# Fitting a nanobody to an NTF2 family protein

How does a binder cover a hydrophobic surface while satisfying the polar groups around it? That was the problem posed by this site on a nuclear transport factor 2 family protein from Cellvibrionales, where leucines, phenylalanines and methionines lay alongside aspartates, glutamines and exposed backbone. All the structures and binding changes we will discuss were computed, not measured.

The target was: MNTEFVEAYYQTYNSEDPVALSQFYHDDVELSSSQGTQVGVDSILDTYRYLISIFNDQMTPEKITIKGDQVEVMISDRFTAKVNVDDFMGMALAAGDSFTLKLRGIYTVVDEKFKTIVIEQVE

The starting nanobody was: EVQLQASGGGFVQPGGSLRLSCAASGSTDSYLYTGWFRQAPGKEREFVSAIYPFGSGSSYYADSVKGRFTISRDNSKNTVYLQMNSLRAEDTATYYCAPGALVWMKPPDKYWGQGTQVTVSS

Structure prediction before any mutation:
């Protein structure tokens, strides 16, 4: 597993293709943060489908550090509303409005697929 | 704007049970996972349990409460419940519920202003 694999993941994430994206996850993948945990590829893809139905969600890896089976990525995650949203997490958004989250992701890779993902907002 | 109201706290002896409720109202154009959090005096807020809105409907628990607490959802009432059994003194805290669209997206601070007090004492 190398930097190209990680960059291909984000390129696929940004392509809005859930079928292609699913190939990067183990069926029982765990995605977690201090805010909770999602288990299973289907759970992750359901959330992804919901998000891309209302946002253009673009993740840019700003720094990639690989140590064995673990990858740490500093991520700029920019959301641009495709439609007017009356209330998303307390925000009223007009189409074209955007906001950016800065994230740190820690991934464990097994058999060229993500097995665990820990993501935290850093700014 | 979605609004969440936590209720159902009280005083209970060790080994007792309580059921907390998190009632949702407001906007219906967002879909929420609902998390329970707690904060004891002098401690940081910690995750307790969550029930996810998408896919399998998975629920998740902090290790400290597994086997004792059960989270459930009644969509007809827009309410999430936390059934707390076998309560211990260390479960004493203010309990909050908060929404999230994504695991990595921090809930707005307004959800931490009210909670429901659970006190476990003999």

Numbering runs sequentially along each chain, without an antibody scheme, and residues belong to the binder unless I assign them to the target.

At the start, CDR3 supplied most of the hydrophobic contact, from Ala101 through Met105. CDR1, CDR2 and the framework met largely polar residues. Each variant was made from, and compared with, the best design so far, which I call the incumbent.

## G100F

Relative to the incumbent, G100F gave an equivalent predicted binder and was not kept. Gly100 in CDR3 had grazed target Met89, whereas phenylalanine rested against target Gln35. In CDR1, Ser30 gained a hydrogen bond to the target backbone while Asp29 lost one, so gains and losses may have cancelled.

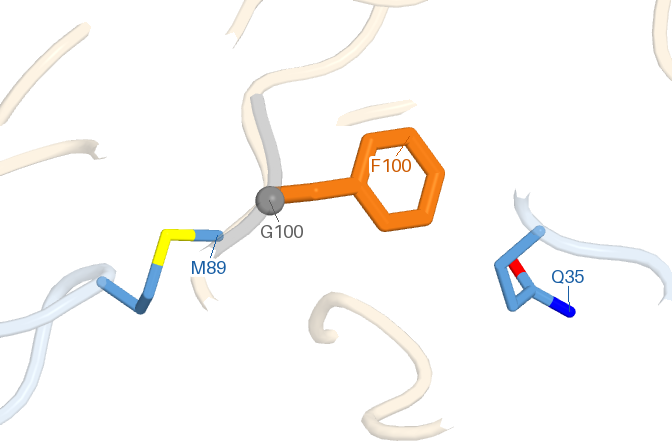
G100F is shown with target Gln35 and Met89, the old side chain in gray, the new in orange and target residues in blue. Throughout, dashed lines are the polar contacts of just the one model drawn; the text counts only contacts that most of the models share.

## Y31L+L102F+V103Q

The Y31L+L102F+V103Q variant showed reduced predicted binding and could not be placed reliably. Tyr31 had only brushed target Tyr50, but Leu102 had met target Thr47 and Leu51, and Val103 had nestled against the target strand carrying Leu31 and Ser33. Larger residues may have crowded this region, though no single mutation could be blamed.

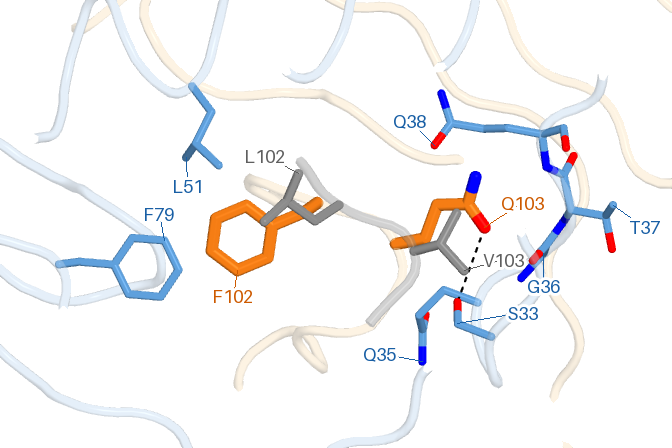
V103Q and L102F appear with target residues including Ser33, Gln38, Leu51 and Phe79.

## P108E

According to the prediction, P108E made the binder worse at holding the target. Pro108 in CDR3 had lightly touched target Met89. The new arrangement was uncertain, but a carboxylate was probably a poor neighbor for that nonpolar side chain.

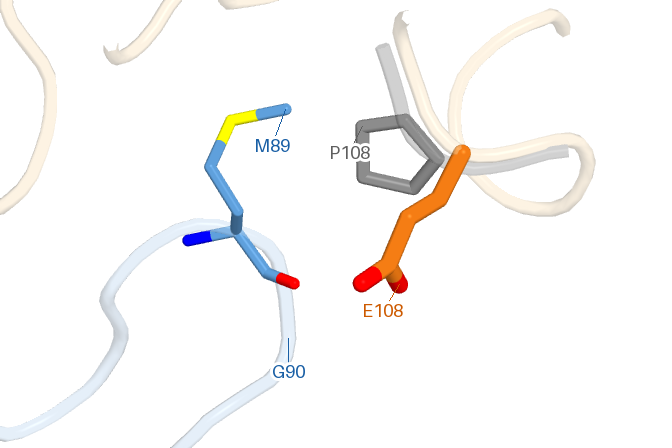
P108E is shown beside target Met89 and Gly90.

## F54D

With F54D in place, the binder was expected to bind about the same, and the incumbent stayed. Phe54 in CDR2 had leaned on target Tyr50, while aspartate found no lasting partner. That aromatic contact therefore seemed dispensable in the starting design.

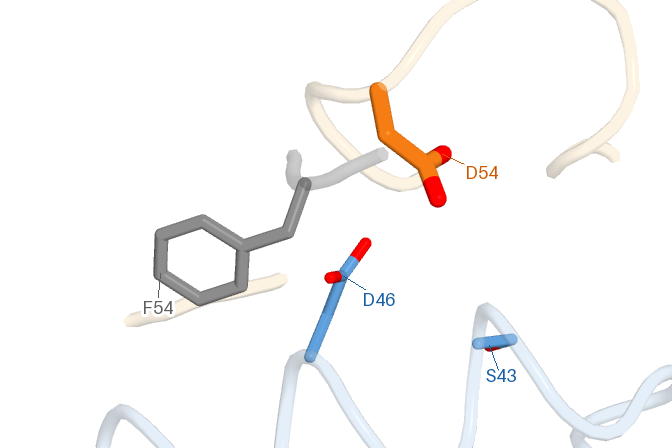
F54D appears with target Ser43 and Asp46, with the old binder superimposed on the new pose.

## Y31F+Y52F+A101L

Y31F+Y52F+A101L gave a poorer predicted binder than the incumbent, with no dependable binding geometry. Previously, Tyr31 had skimmed target Tyr50, Tyr52 had met target Gln38, and Ala101 had fitted against target Phe88 and Met89. Leucine may have been too bulky there, but the missing hydroxyls could also have mattered.

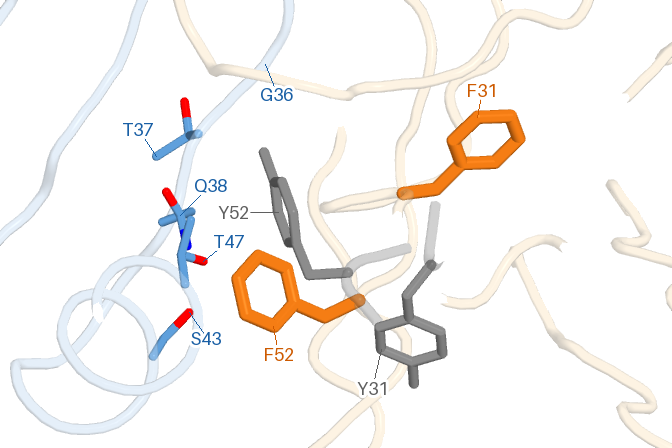
Y52F and Y31F are overlaid on the earlier pose, with target residues including Gln38, Ser43 and Thr47.

## D29I+L102I+V103F

The D29I+L102I+V103F variant showed weaker computed binding, and its placement was unresolved. It replaced Asp29, which had hydrogen-bonded to the backbone of target Asp86, and reshaped the side chains facing target Leu51 and Leu31. All the replacements were hydrophobic, suggesting that hydrophobicity alone was not enough.

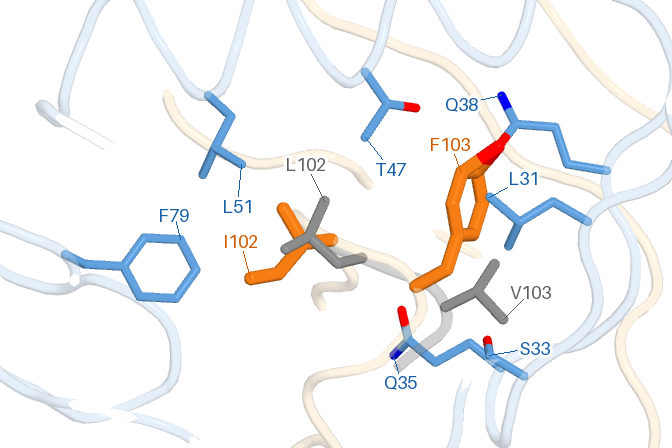
V103F and L102I are shown with target residues including Leu31, Ser33, Thr47 and Leu51.

## Y52K

The prediction made Y52K worse at holding the target. Tyr52 in CDR2 had lain against target Gln38, and no trustworthy complex emerged with lysine. A flexible, charged side chain may have been costly to accommodate there.

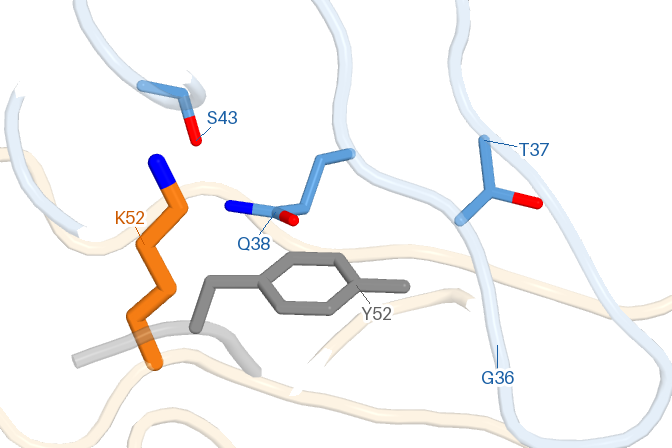
Y52K is overlaid on the earlier pose near target Gly36, Thr37, Gln38 and Ser43.

## P108I

With P108I, expected binding stayed about the same, so the mutation was dropped. Isoleucine made fuller contact with target Met89 than proline had, while hydrogen bonds to target Asp86 and Asp87 were reshuffled. Apparently this position tolerated a hydrocarbon better than glutamate's charge.

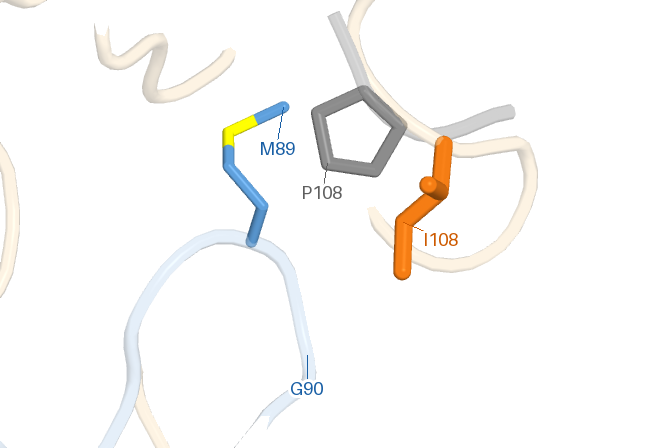
P108I appears beside target Met89 and Gly90.

## P99E

Against the incumbent, P99E produced a poorer predicted binder. Pro99, at the base of CDR3, had just reached target Met89, and the variant's contacts could not be established. Either the added charge or the loss of proline's backbone restraint might have unsettled the loop.

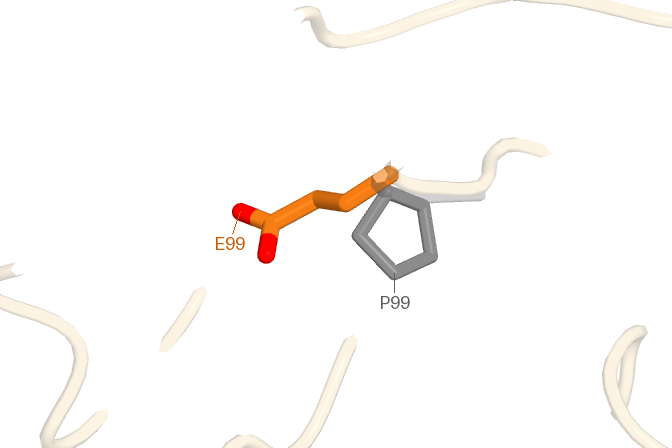
P99E is overlaid on the earlier pose, with no target residue near enough to draw.

## Y33P

The Y33P variant showed improved predicted binding and became the incumbent. Tyr33 in CDR1 had hydrogen-bonded to the backbone of target Gln35, whereas proline sat against target Tyr50, a favorable pairing of rings. Val103 now formed a backbone-to-backbone hydrogen bond with target Gln35, and Pro99 settled against target Met89. Removing the tyrosine may have let CDR3 seat better.

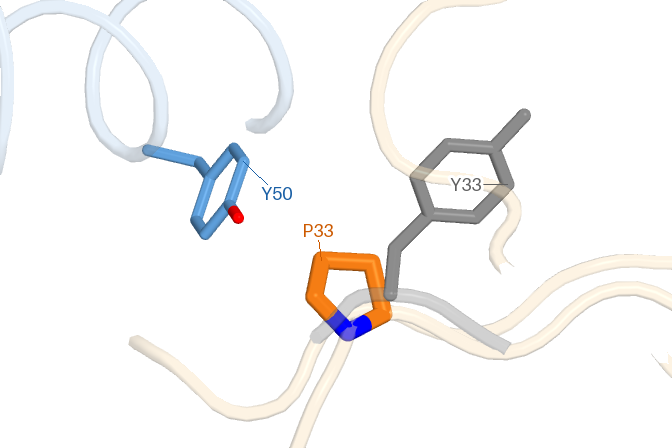
Y33P is shown with target Tyr50, with the old binder superimposed on the new pose.

## Y52L

By the prediction, Y52L left the binder no better or worse at holding the target, and it was not kept. In this incumbent, Tyr52 hydrogen-bonded to target Thr47 and touched target Tyr50. Leucine gave up that bond and lay against target Asp46 and Tyr50. Val103's bond to target Gln35 and Lys110's salt bridge with target Asp87 also disappeared, perhaps offsetting the new packing.

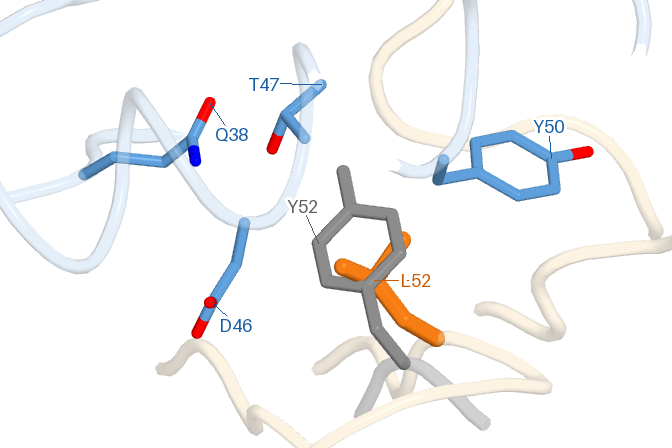
Y52L appears among target Gln38, Asp46, Thr47 and Tyr50.

## D29Q

With D29Q in place, the binder was expected to bind worse. Asp29 had hydrogen-bonded to the backbone of target Asp86 despite their like charges. Glutamine removed the repulsion but only grazed target Val85 and Asp86, and Val103 lost its bond to target Gln35. Each bond had vanished harmlessly in earlier variants, so neither loss alone explained the result.

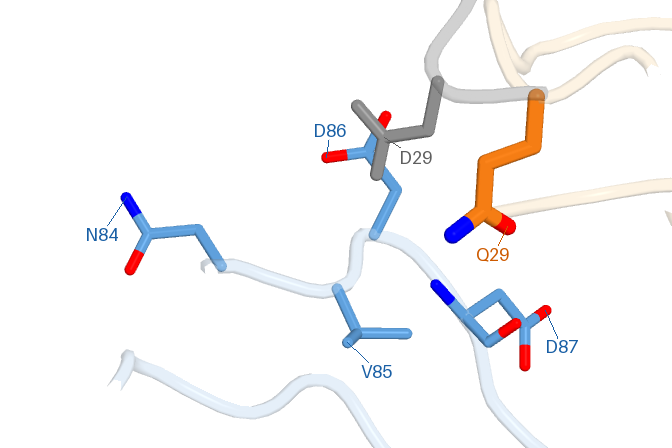
D29Q is shown with target Asn84, Val85, Asp86 and Asp87.

## F54Y+G100L+W104Y

Relative to the incumbent, F54Y+G100L+W104Y gave a better predicted binder, and all three mutations were carried forward with Y33P. Tyr54 retained target Tyr50 and added target Asp46. Leu100 brushed target Gln35 and Met89, where glycine had lacked a stable partner. Tyr104 kept tryptophan's contacts with target Leu103 and Ile119 but exchanged target Leu31 for Leu101. Meanwhile, Tyr52 shifted from target Thr47 to Gln38. No variant isolated the source of the gain.

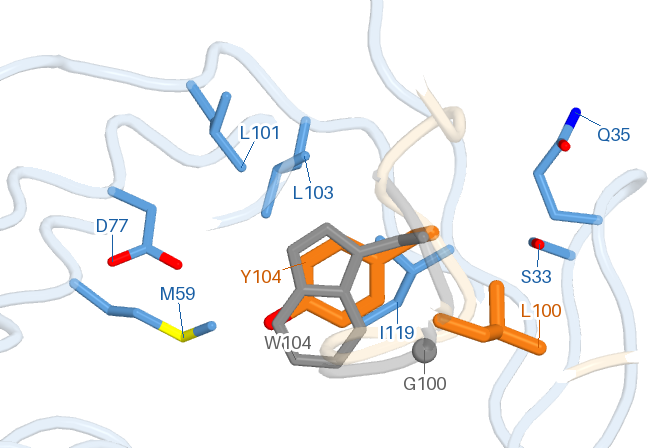
W104Y and G100L appear with target residues including Gln35, Leu101, Leu103 and Ile119.

## Y52L in the new background

This time the Y52L variant showed greatly improved predicted binding and became the incumbent. Tyrosine had rested on target Gln38, while leucine met Ser43 and Asp46 on the target helix. Pro33 and Pro53 gained contact with target Tyr50, and Ser58 with target Ser43.

Why did the same mutation fare differently? Plausibly, tyrosine had already left target Thr47 and was now cheaper to replace, and the smaller leucine let its neighbors settle along the helix.

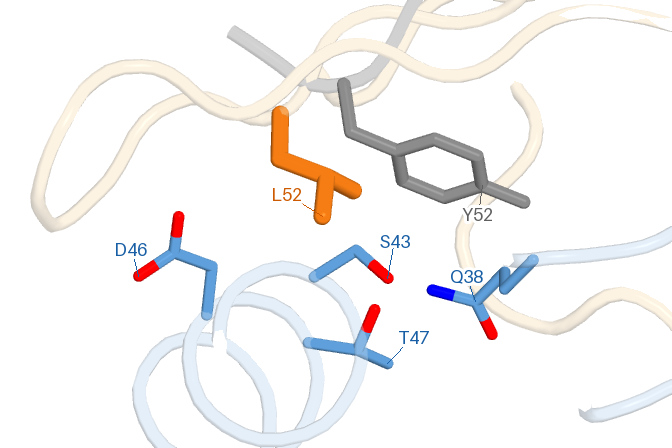
Y52L is shown with target Gln38, Ser43, Asp46 and Thr47.

## K106P

According to the prediction, K106P made the binder far worse at holding the target. Lys106 had lain against target Gln35, and the variant had no credible docked structure. Proline restricts the backbone and lacks an amide hydrogen, so it may have distorted CDR3.

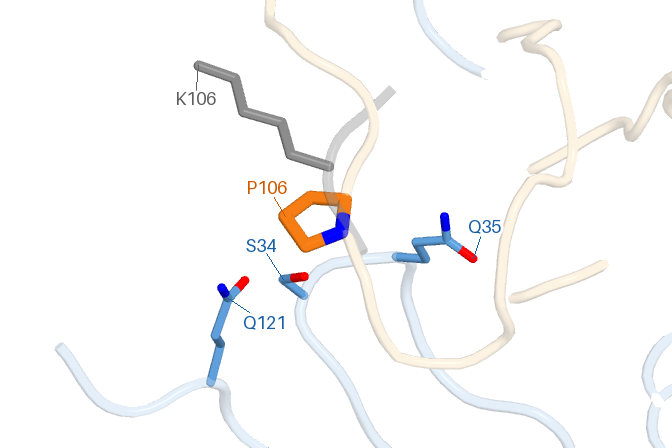
K106P appears with target Ser34, Gln35 and Gln121.

## L102I

With L102I in place, expected binding was far worse. Leucine had reached target Leu51 and Phe79, whereas isoleucine met target Thr47 and Tyr50. Leu52 and Ser58 also lost contact with target Ser43. Branching closer to the backbone probably kept the side chain from its hydrophobic partners, and new contacts from Tyr31 and Tyr60 did not compensate.

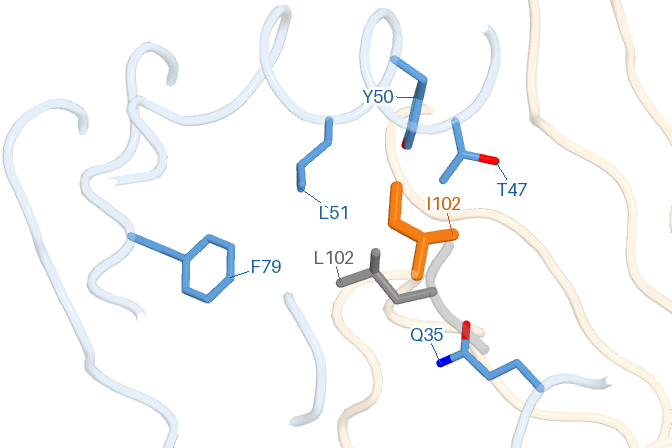
L102I is shown with target residues including Thr47, Tyr50, Leu51 and Phe79.

## Y33P+Y52L+F54Y+G100L+W104Y

The best design overall carried these five mutations. Its interface was modelled with confidence, and its predicted binding was far better than at the start.

Its sequence was: EVQLQASGGGFVQPGGSLRLSCAASGSTDSYLPTGWFRQAPGKEREFVSAILPYGSGSSYYADSVKGRFTISRDNSKNTVYLQMNSLRAEDTATYYCAPLALVYMKPPDKYWGQGTQVTVSS

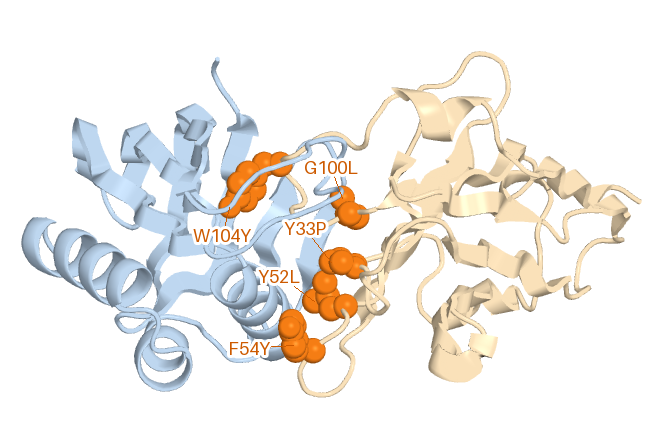
The whole final complex shows the target in pale blue, the binder in pale orange and the mutated side chains as orange spheres.

So what did this target want? The predictions favored a precisely shaped, largely hydrophobic CDR3. Leucine at 102, facing target Leu51 and Phe79, was the clearest preference. Around it sat small Ala101 and flexible Met105 against target Phe88 and Met89, an aromatic residue at 104 against target Leu103 and Ile119, and Val103, whose backbone bonded to target Ser33 and Gln35. None of those four positions was tested alone.

Along the target helix, the predictions favored proline at 33 and, once the three accompanying mutations were present, leucine at 52. Near target Asp86, they preferred aspartate at 29 to glutamine. They argued against glutamate at 99 or 108, lysine at 52 and, most strongly, proline at 106 or isoleucine at 102.